Q: The target is 30S ribosomal protein S23 from Kosmotoga: MDYVKDIYEITRNFPNDEKFALTNQLRRAAISIPSNISEGSARKTKRDFCHFLDMARGSLNETVTQLLIAQKLNYISKEYLDNTLEKAERINMMLFKLKKAITQNMINEHQR

The starting nanobody, numbered sequentially, is: EVQLVESGGGLVQAGGSLRLSCVASGINVSSYALAWYRQPPGNERDWVATILEGLPIYADSVKGRFTVSRDNAKNTLYLQMNSLEPEDTATYYCWDMENDIWGQGTLVTVSS

Computed backbone of the complex, before any changes:
Amino acid sequence: MDYVKDIYEITRNFPNDEKFALTNQLRRAAISIPSNISEGSARKTKRDFCHFLDMARGSLNETVTQLLIAQKLNYISKEYLDNTLEKAERINMMLFKLKKAITQNMINEHQR
Amino acid sequence: EVQLVESGGGLVQAGGSLRLSCVASGINVSSYALAWYRQPPGNERDWVATILEGLPIYADSVKGRFTVSRDNAKNTLYLQMNSLEPEDTATYYCWDMENDIWGQGTLVTVSS
Repeated sequence: MDYVKDIYEITRNFPNDEKFALTNQLRRAAISIPSNISEGSARKTKRDFCHFLDMARGSLNETVTQLLIAQKLNYISKEYLDNTLEKAERINMMLFKLKKAITQNMINEHQR
Repeated sequence: EVQLVESGGGLVQAGGSLRLSCVASGINVSSYALAWYRQPPGNERDWVATILEGLPIYADSVKGRFTVSRDNAKNTLYLQMNSLEPEDTATYYCWDMENDIWGQGTLVTVSS
């Protein structure tokens, strides 16, 4: 949840004319990350879980692009961008490794 | 330098409970992706649980019985294990998913 909180805090300082544009899109994409992880974790099959993890990574990548746009528009500083992107990369790595762990468990069970 | 030290393992009867601790140094548990893995005797390491952005995520085999949590002040990741079964017998490891660093493990033995 720390990443979603960071996005909400960063976007509070966006111009009001972005309220229904970049601010809304960035917040929606950020919320979709934990939403897809939670949905996947409730699924009965590991294949479905992996699918939702891929969707979470897609939403994460969307926020990265939107944060780059925000920095180019001078809505956020380079320092905030770099710190937030470092956190995004950590989440991306964890999603990737979690998917690999789930896939390895599927292989082990199937080979038994 | 990142170090992870697990503790809290031991012998417990089926139906019992244990709480494992993973004390981290060189990283903050709030900022880094830490996971619990276990290695049953004669088997490969299996993923058990992790916290991703404050969201606890579990392998199917432990859902409803295990709870992962963290204490940022003590820089510690916890695994509360309830309703233990003999199949939960394993060496439990804390893993830093970003740096690929493992703790030394703590043995949990569940007797029938």

A: All structures and binding changes here are computed rather than measured, and reflect how a prediction rates each variant's interface.

Q: What happens to binding in the I51Y, E98D variant?

A: It likely drops sharply, and no reliable pose emerges. The binder's I51, in CDR2, has no steady target contact, while E98, in CDR3, forms a salt bridge with the target's R90. Aspartate has less reach and tyrosine could crowd the loop's base, but the two effects can't be separated.

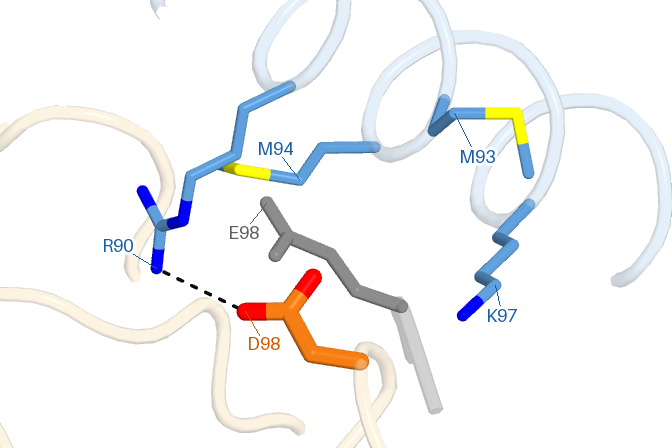
E98D near target R90, M93, M94 and K97, with the old side chain gray, the new one orange and target residues blue. Throughout, dashed lines are the polar contacts of just the one model drawn; the text counts only contacts that most of the models share.

Q: Are Y32F and I57T together expected to increase affinity?

A: No; a large decrease is expected, with no dependable pose. Y32, in CDR1, only grazes the target's R90, but I57, in CDR2, rests on the target's I37, F49 and L98. A smaller, more polar threonine probably covers that hydrophobic patch poorly.

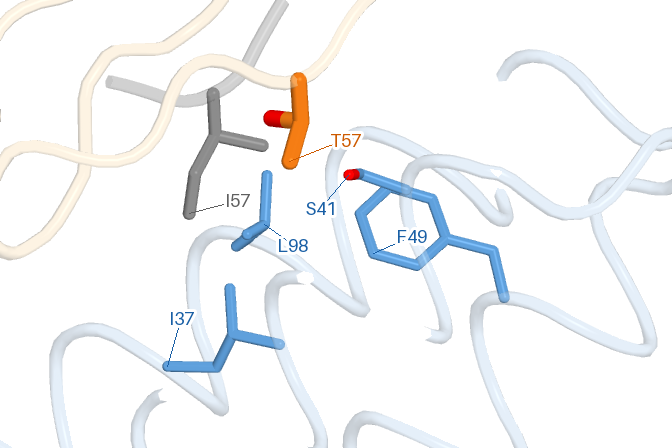
I57T with target I37, S41, F49 and L98.

Q: I need a binder at least as good as the baseline. Does S31D, E53I, L55F clear that bar?

A: No, it is predicted to fall far short, and its placement is uncertain. S31, in CDR1, brushes the target's R90. In CDR2, E53 hydrogen-bonds to the backbone of the target's M1, D2 and Y3 and contacts I91, while L55 lies against the target's I37 and S38. Isoleucine cannot make side-chain hydrogen bonds, and phenylalanine may fit awkwardly.

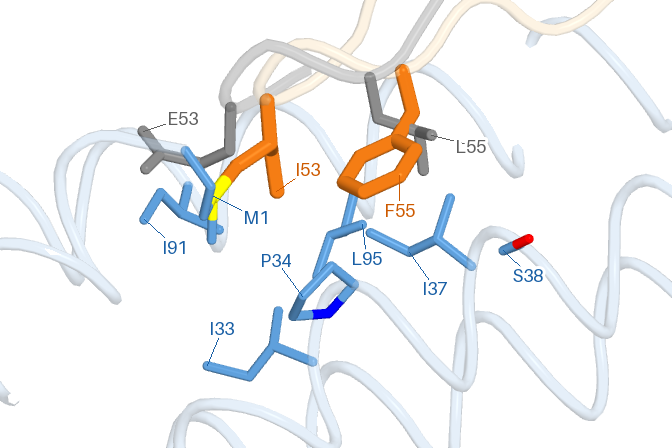
E53I and L55F with target M1, I33, P34, I37, S38, I91 and L95.

Q: How does binding respond to L52P with L55W?

A: It likely falls steeply, leaving no credible pose. L52, also in CDR2, nestles against the target's M94 and L95. Proline could distort the loop, and tryptophan is much bulkier than the leucine it replaces.

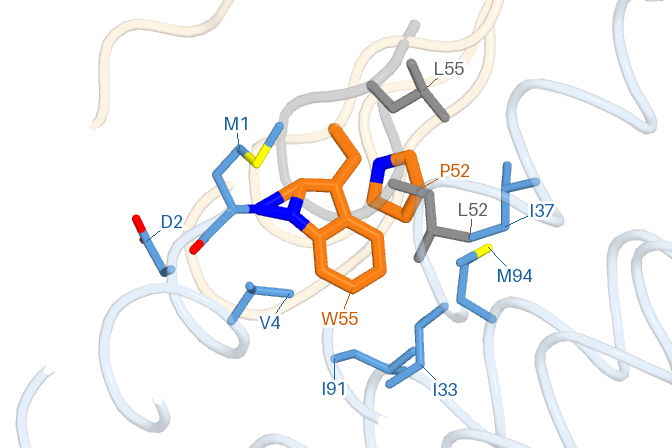
L52P and L55W with target M1, D2, V4, I33, I37, I91 and M94.

Q: Should S31E, Y32N and E53M raise affinity?

A: Yes, an increase is expected, and this becomes the baseline. E31 makes a backbone hydrogen bond with the target's R90, which serine hardly reached, while N32 grazes it as tyrosine did. M53 gives up glutamate's side-chain hydrogen bonds but keeps the backbone bond to the target's M1 and its contact with I91, adding I33 and I37. Flexible, nonpolar methionine plausibly suits these isoleucines, though the gain belongs to the three mutations together.

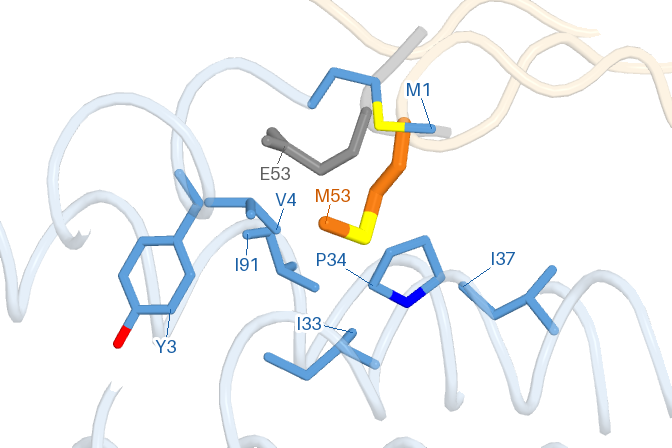
E53M with target M1, Y3, V4, I33, P34, I37 and I91.

Q: Does T50F, I57W, E98H at least match that new baseline?

A: No, the prediction puts it far below, in a shifted pose. T50, in CDR2, only skimmed the target's L98. F50 takes over the target's I37, F49 and L98, previously covered by I57, and W57 lies on P34, I37 and S38 instead. H98 loses glutamate's salt bridge to the target's R90 and its packing on M93. The framework gains contacts with the target's K46, F49 and N105, but binder residues N43 and E44 lose theirs with R112. The two rings may be forcing a poorer fit.

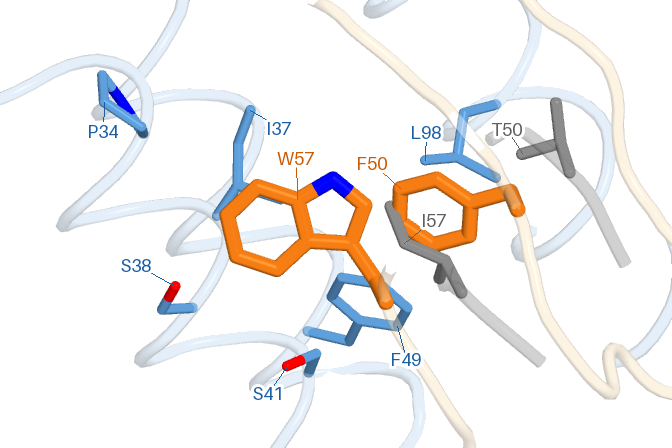
T50F and I57W with target P34, I37, S38, S41, F49 and L98.

Q: What do L52G and A59L do to binding?

A: It likely weakens greatly, with no trustworthy pose. Glycine removes the side chain that meets the target's I37, M94 and L95 in the baseline, presumably leaving a gap. A59, in CDR2, sits at the fringe by the target's N105, and leucine's role there is unclear.

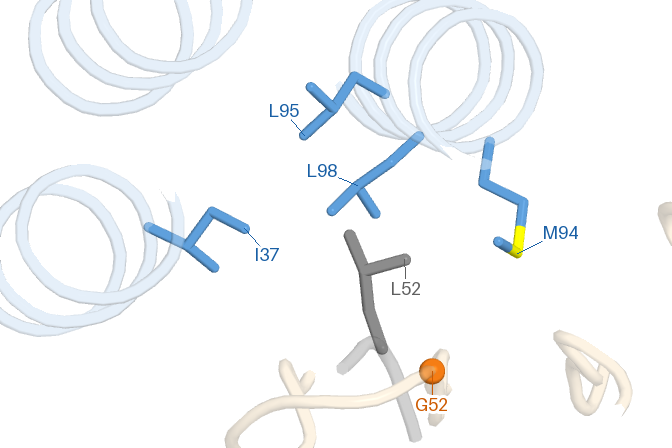
L52G, laid onto the baseline pose, with target I37, M94, L95 and L98.

Q: Is L55S with M97L expected to improve affinity?

A: No; a steep decline is expected, and the binder cannot be placed reliably. Serine probably covers too little of the target's P34, I37 and S38, where L55 sits. The binder's M97, in CDR3, leans on the target's K97 and makes a backbone hydrogen bond with it, so a branched leucine there may also cost something.

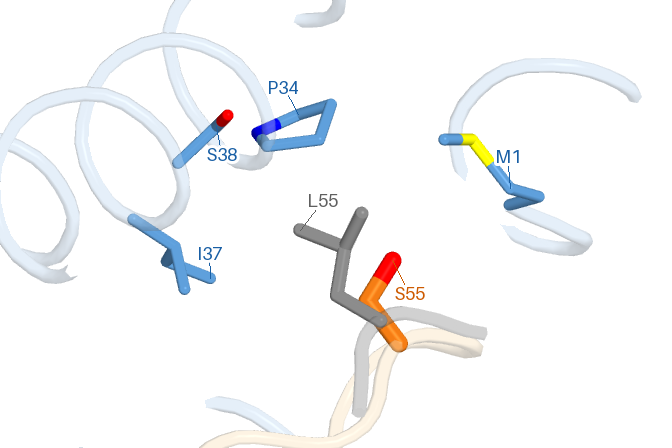
L55S, laid onto the baseline pose, with target M1, P34, I37 and S38.

Q: Does the L52D, L55W, I57R variant hold the baseline's level?

A: No, it is predicted to be far weaker, without a convincing pose. All three original side chains touch the target's I37, with L52 also reaching M94 and L95, and I57 reaching F49 and L98. Burying charges against this greasy surface is probably costly, quite apart from tryptophan's bulk.

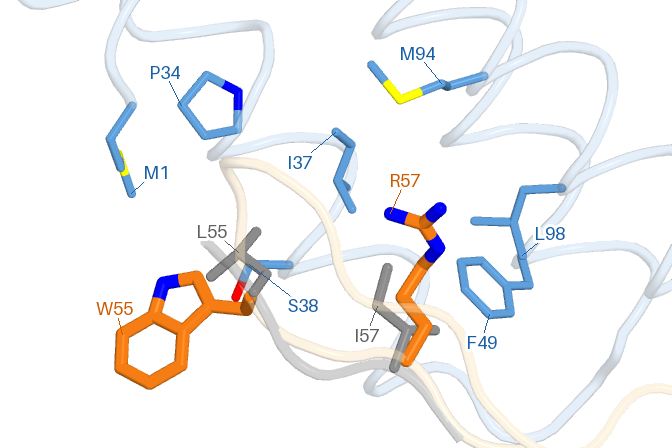
L55W and I57R, laid onto the baseline pose, with target M1, P34, I37, S38, F49, M94 and L98.

Q: Where does binding go with E31Y and L55R?

A: It likely goes far down, and the pose is unresolved. E31's bond with the target's R90 involves backbone, so tyrosine need not break it, but it removes a negative charge near that arginine. R55 brings a charge to the target's nonpolar P34 and I37. Either could hurt.

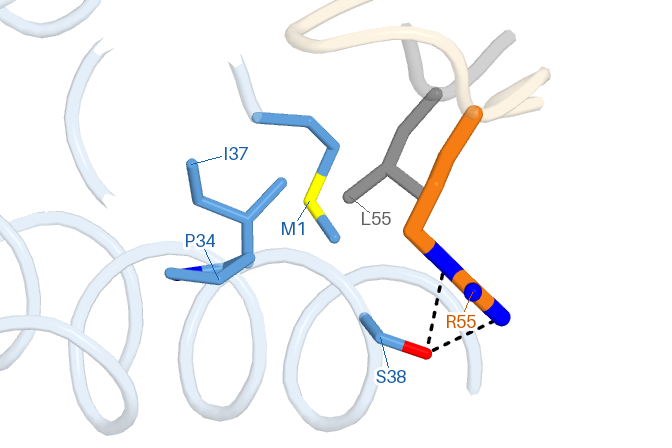
L55R with target M1, P34, I37 and S38.

Q: Are A33F and A59G expected to strengthen binding?

A: Yes, a gain is expected, and both are carried forward. F33, in CDR1, contacts the target's M94 as alanine did, but a ring can cover more of it, and aromatics pair well with methionine. G59 drops the faint contact with the target's N105. The binder's N43 also loses its hydrogen bond to the target's R112, and E98 its packing on R90. F33 is a plausible source of the gain, but is not tested alone.

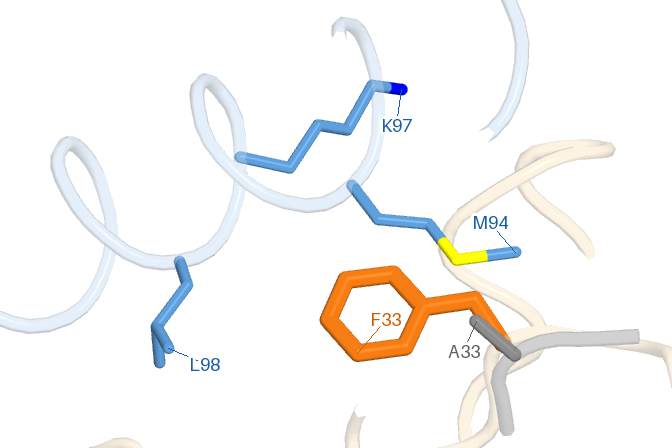
A33F with target M94, K97 and L98.

Q: Is L52I, L55F at least as good as this baseline?

A: No, it is predicted to be much worse, with no settled pose. L52 now contacts the target's I37 and M94, and L55 its P34, I37 and S38. Both replacements are hydrophobic, which suggests that shape matters at one or both positions.

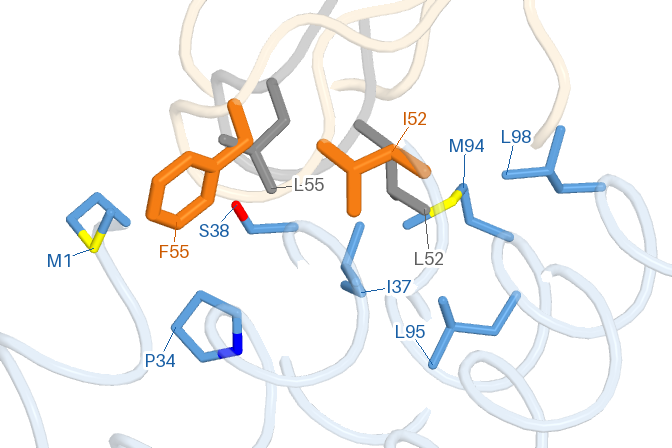
L52I and L55F with target M1, P34, I37, S38, M94, L95 and L98.

Q: What happens to binding with G59A and N99T?

A: It likely goes up, making this the baseline. The restored A59 just reaches the target's N105, and position 99, in CDR3, has no steady contact before or after. The binder's N43 regains its hydrogen bond to the target's R112. Its M97 picks up the target's M93 and M94 while losing the backbone bond to K97, and E98 leaves M93. The mutated residues' own contacts don't explain the gain, so it may be indirect.

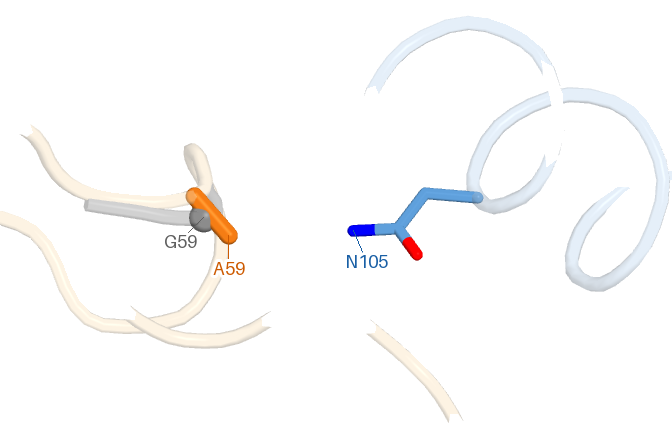
G59A with target N105.

Q: Would F33W with L52M increase affinity?

A: No; a large loss is expected, with no reliable pose. F33 and L52 both press on the target's M94, and L52 also meets I37. A larger ring beside a longer chain could overcrowd that spot.

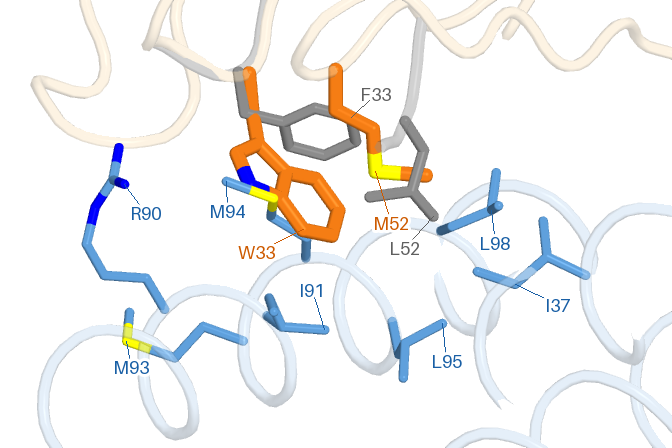
F33W and L52M, laid onto the baseline pose, with target I37, R90, I91, M93, M94, L95 and L98.

Q: Does L52M, M53L clear the bar set by the baseline?

A: No, it is predicted to fall well below. M52 keeps the target's I37 and M94 and adds L95 and L98, while L53 keeps I91 but loses I33. Methionine's reach at 53 may matter, or M52 may fit poorly despite touching more residues.

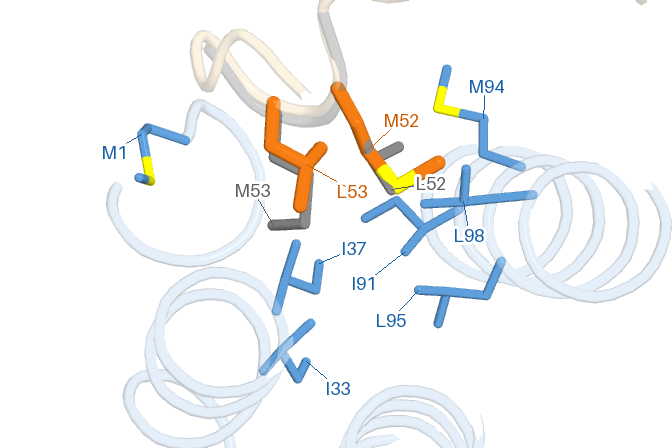
L52M and M53L with target M1, I33, I37, I91, M94, L95 and L98.

Q: How does binding change with M53E, L55F and E98D?

A: It likely drops a long way. E53 keeps the target's I91 but loses I33, and F55 keeps P34 but loses I37. D98 retains the salt bridge to the target's R90, so thinner hydrophobic packing by CDR2 seems the likelier cause.

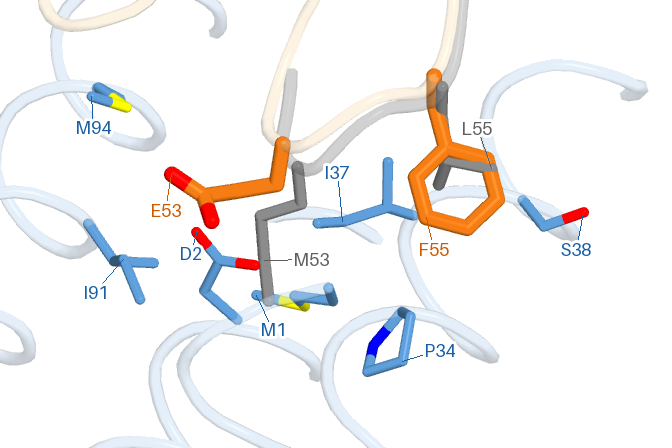
M53E and L55F with target M1, D2, P34, I37, S38, I91 and M94.

Q: Which design comes out best overall?

A: The one carrying S31E, Y32N, A33F, E53M and N99T, with position 59 back at alanine. Its modelled interface is confident, and it is predicted to bind far better than the start: EVQLVESGGGLVQAGGSLRLSCVASGINVSENFLAWYRQPPGNERDWVATILMGLPIYADSVKGRFTVSRDNAKNTLYLQMNSLEPEDTATYYCWDMETDIWGQGTLVTVSS

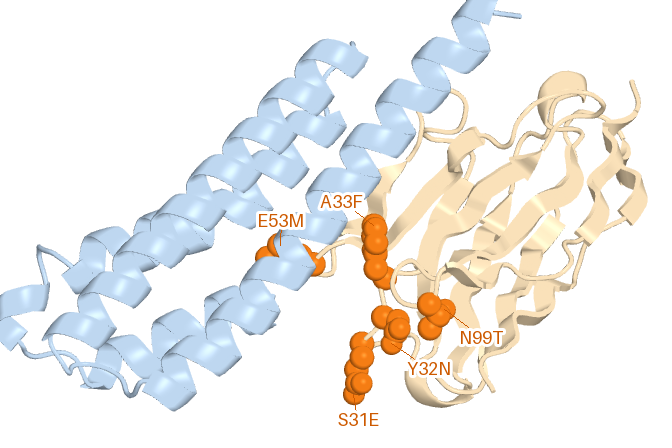
The final complex, with the target pale blue, the binder pale orange and side chains that differ from the start as orange spheres.

Q: What does this target want from a binder?

A: The predictions favor closely fitted hydrophobic side chains on its helices. The binder's L52, M53, L55 and I57 cover the target's I33, P34, I37, F49, I91, M94 and L98. F33 and M97 also meet the target's M94, W95 lies along its K97, and W47 covers its L98, A101 and I102.

Around that core, they favor acidic partners for basic residues: the binder's E31 and E98 at the target's R90, D60 at its K46, and D46 at its R112. Binder residues 43 to 47 add hydrogen bonds with the target's N105, N108 and R112. Of these polar positions, only 31 and 98 were varied.

The predictions argue against charges, large rings or small side chains at binder positions 52, 55 and 57, where even conservative swaps appear only in much poorer variants. Since mutations always come in groups, these preferences remain inferences.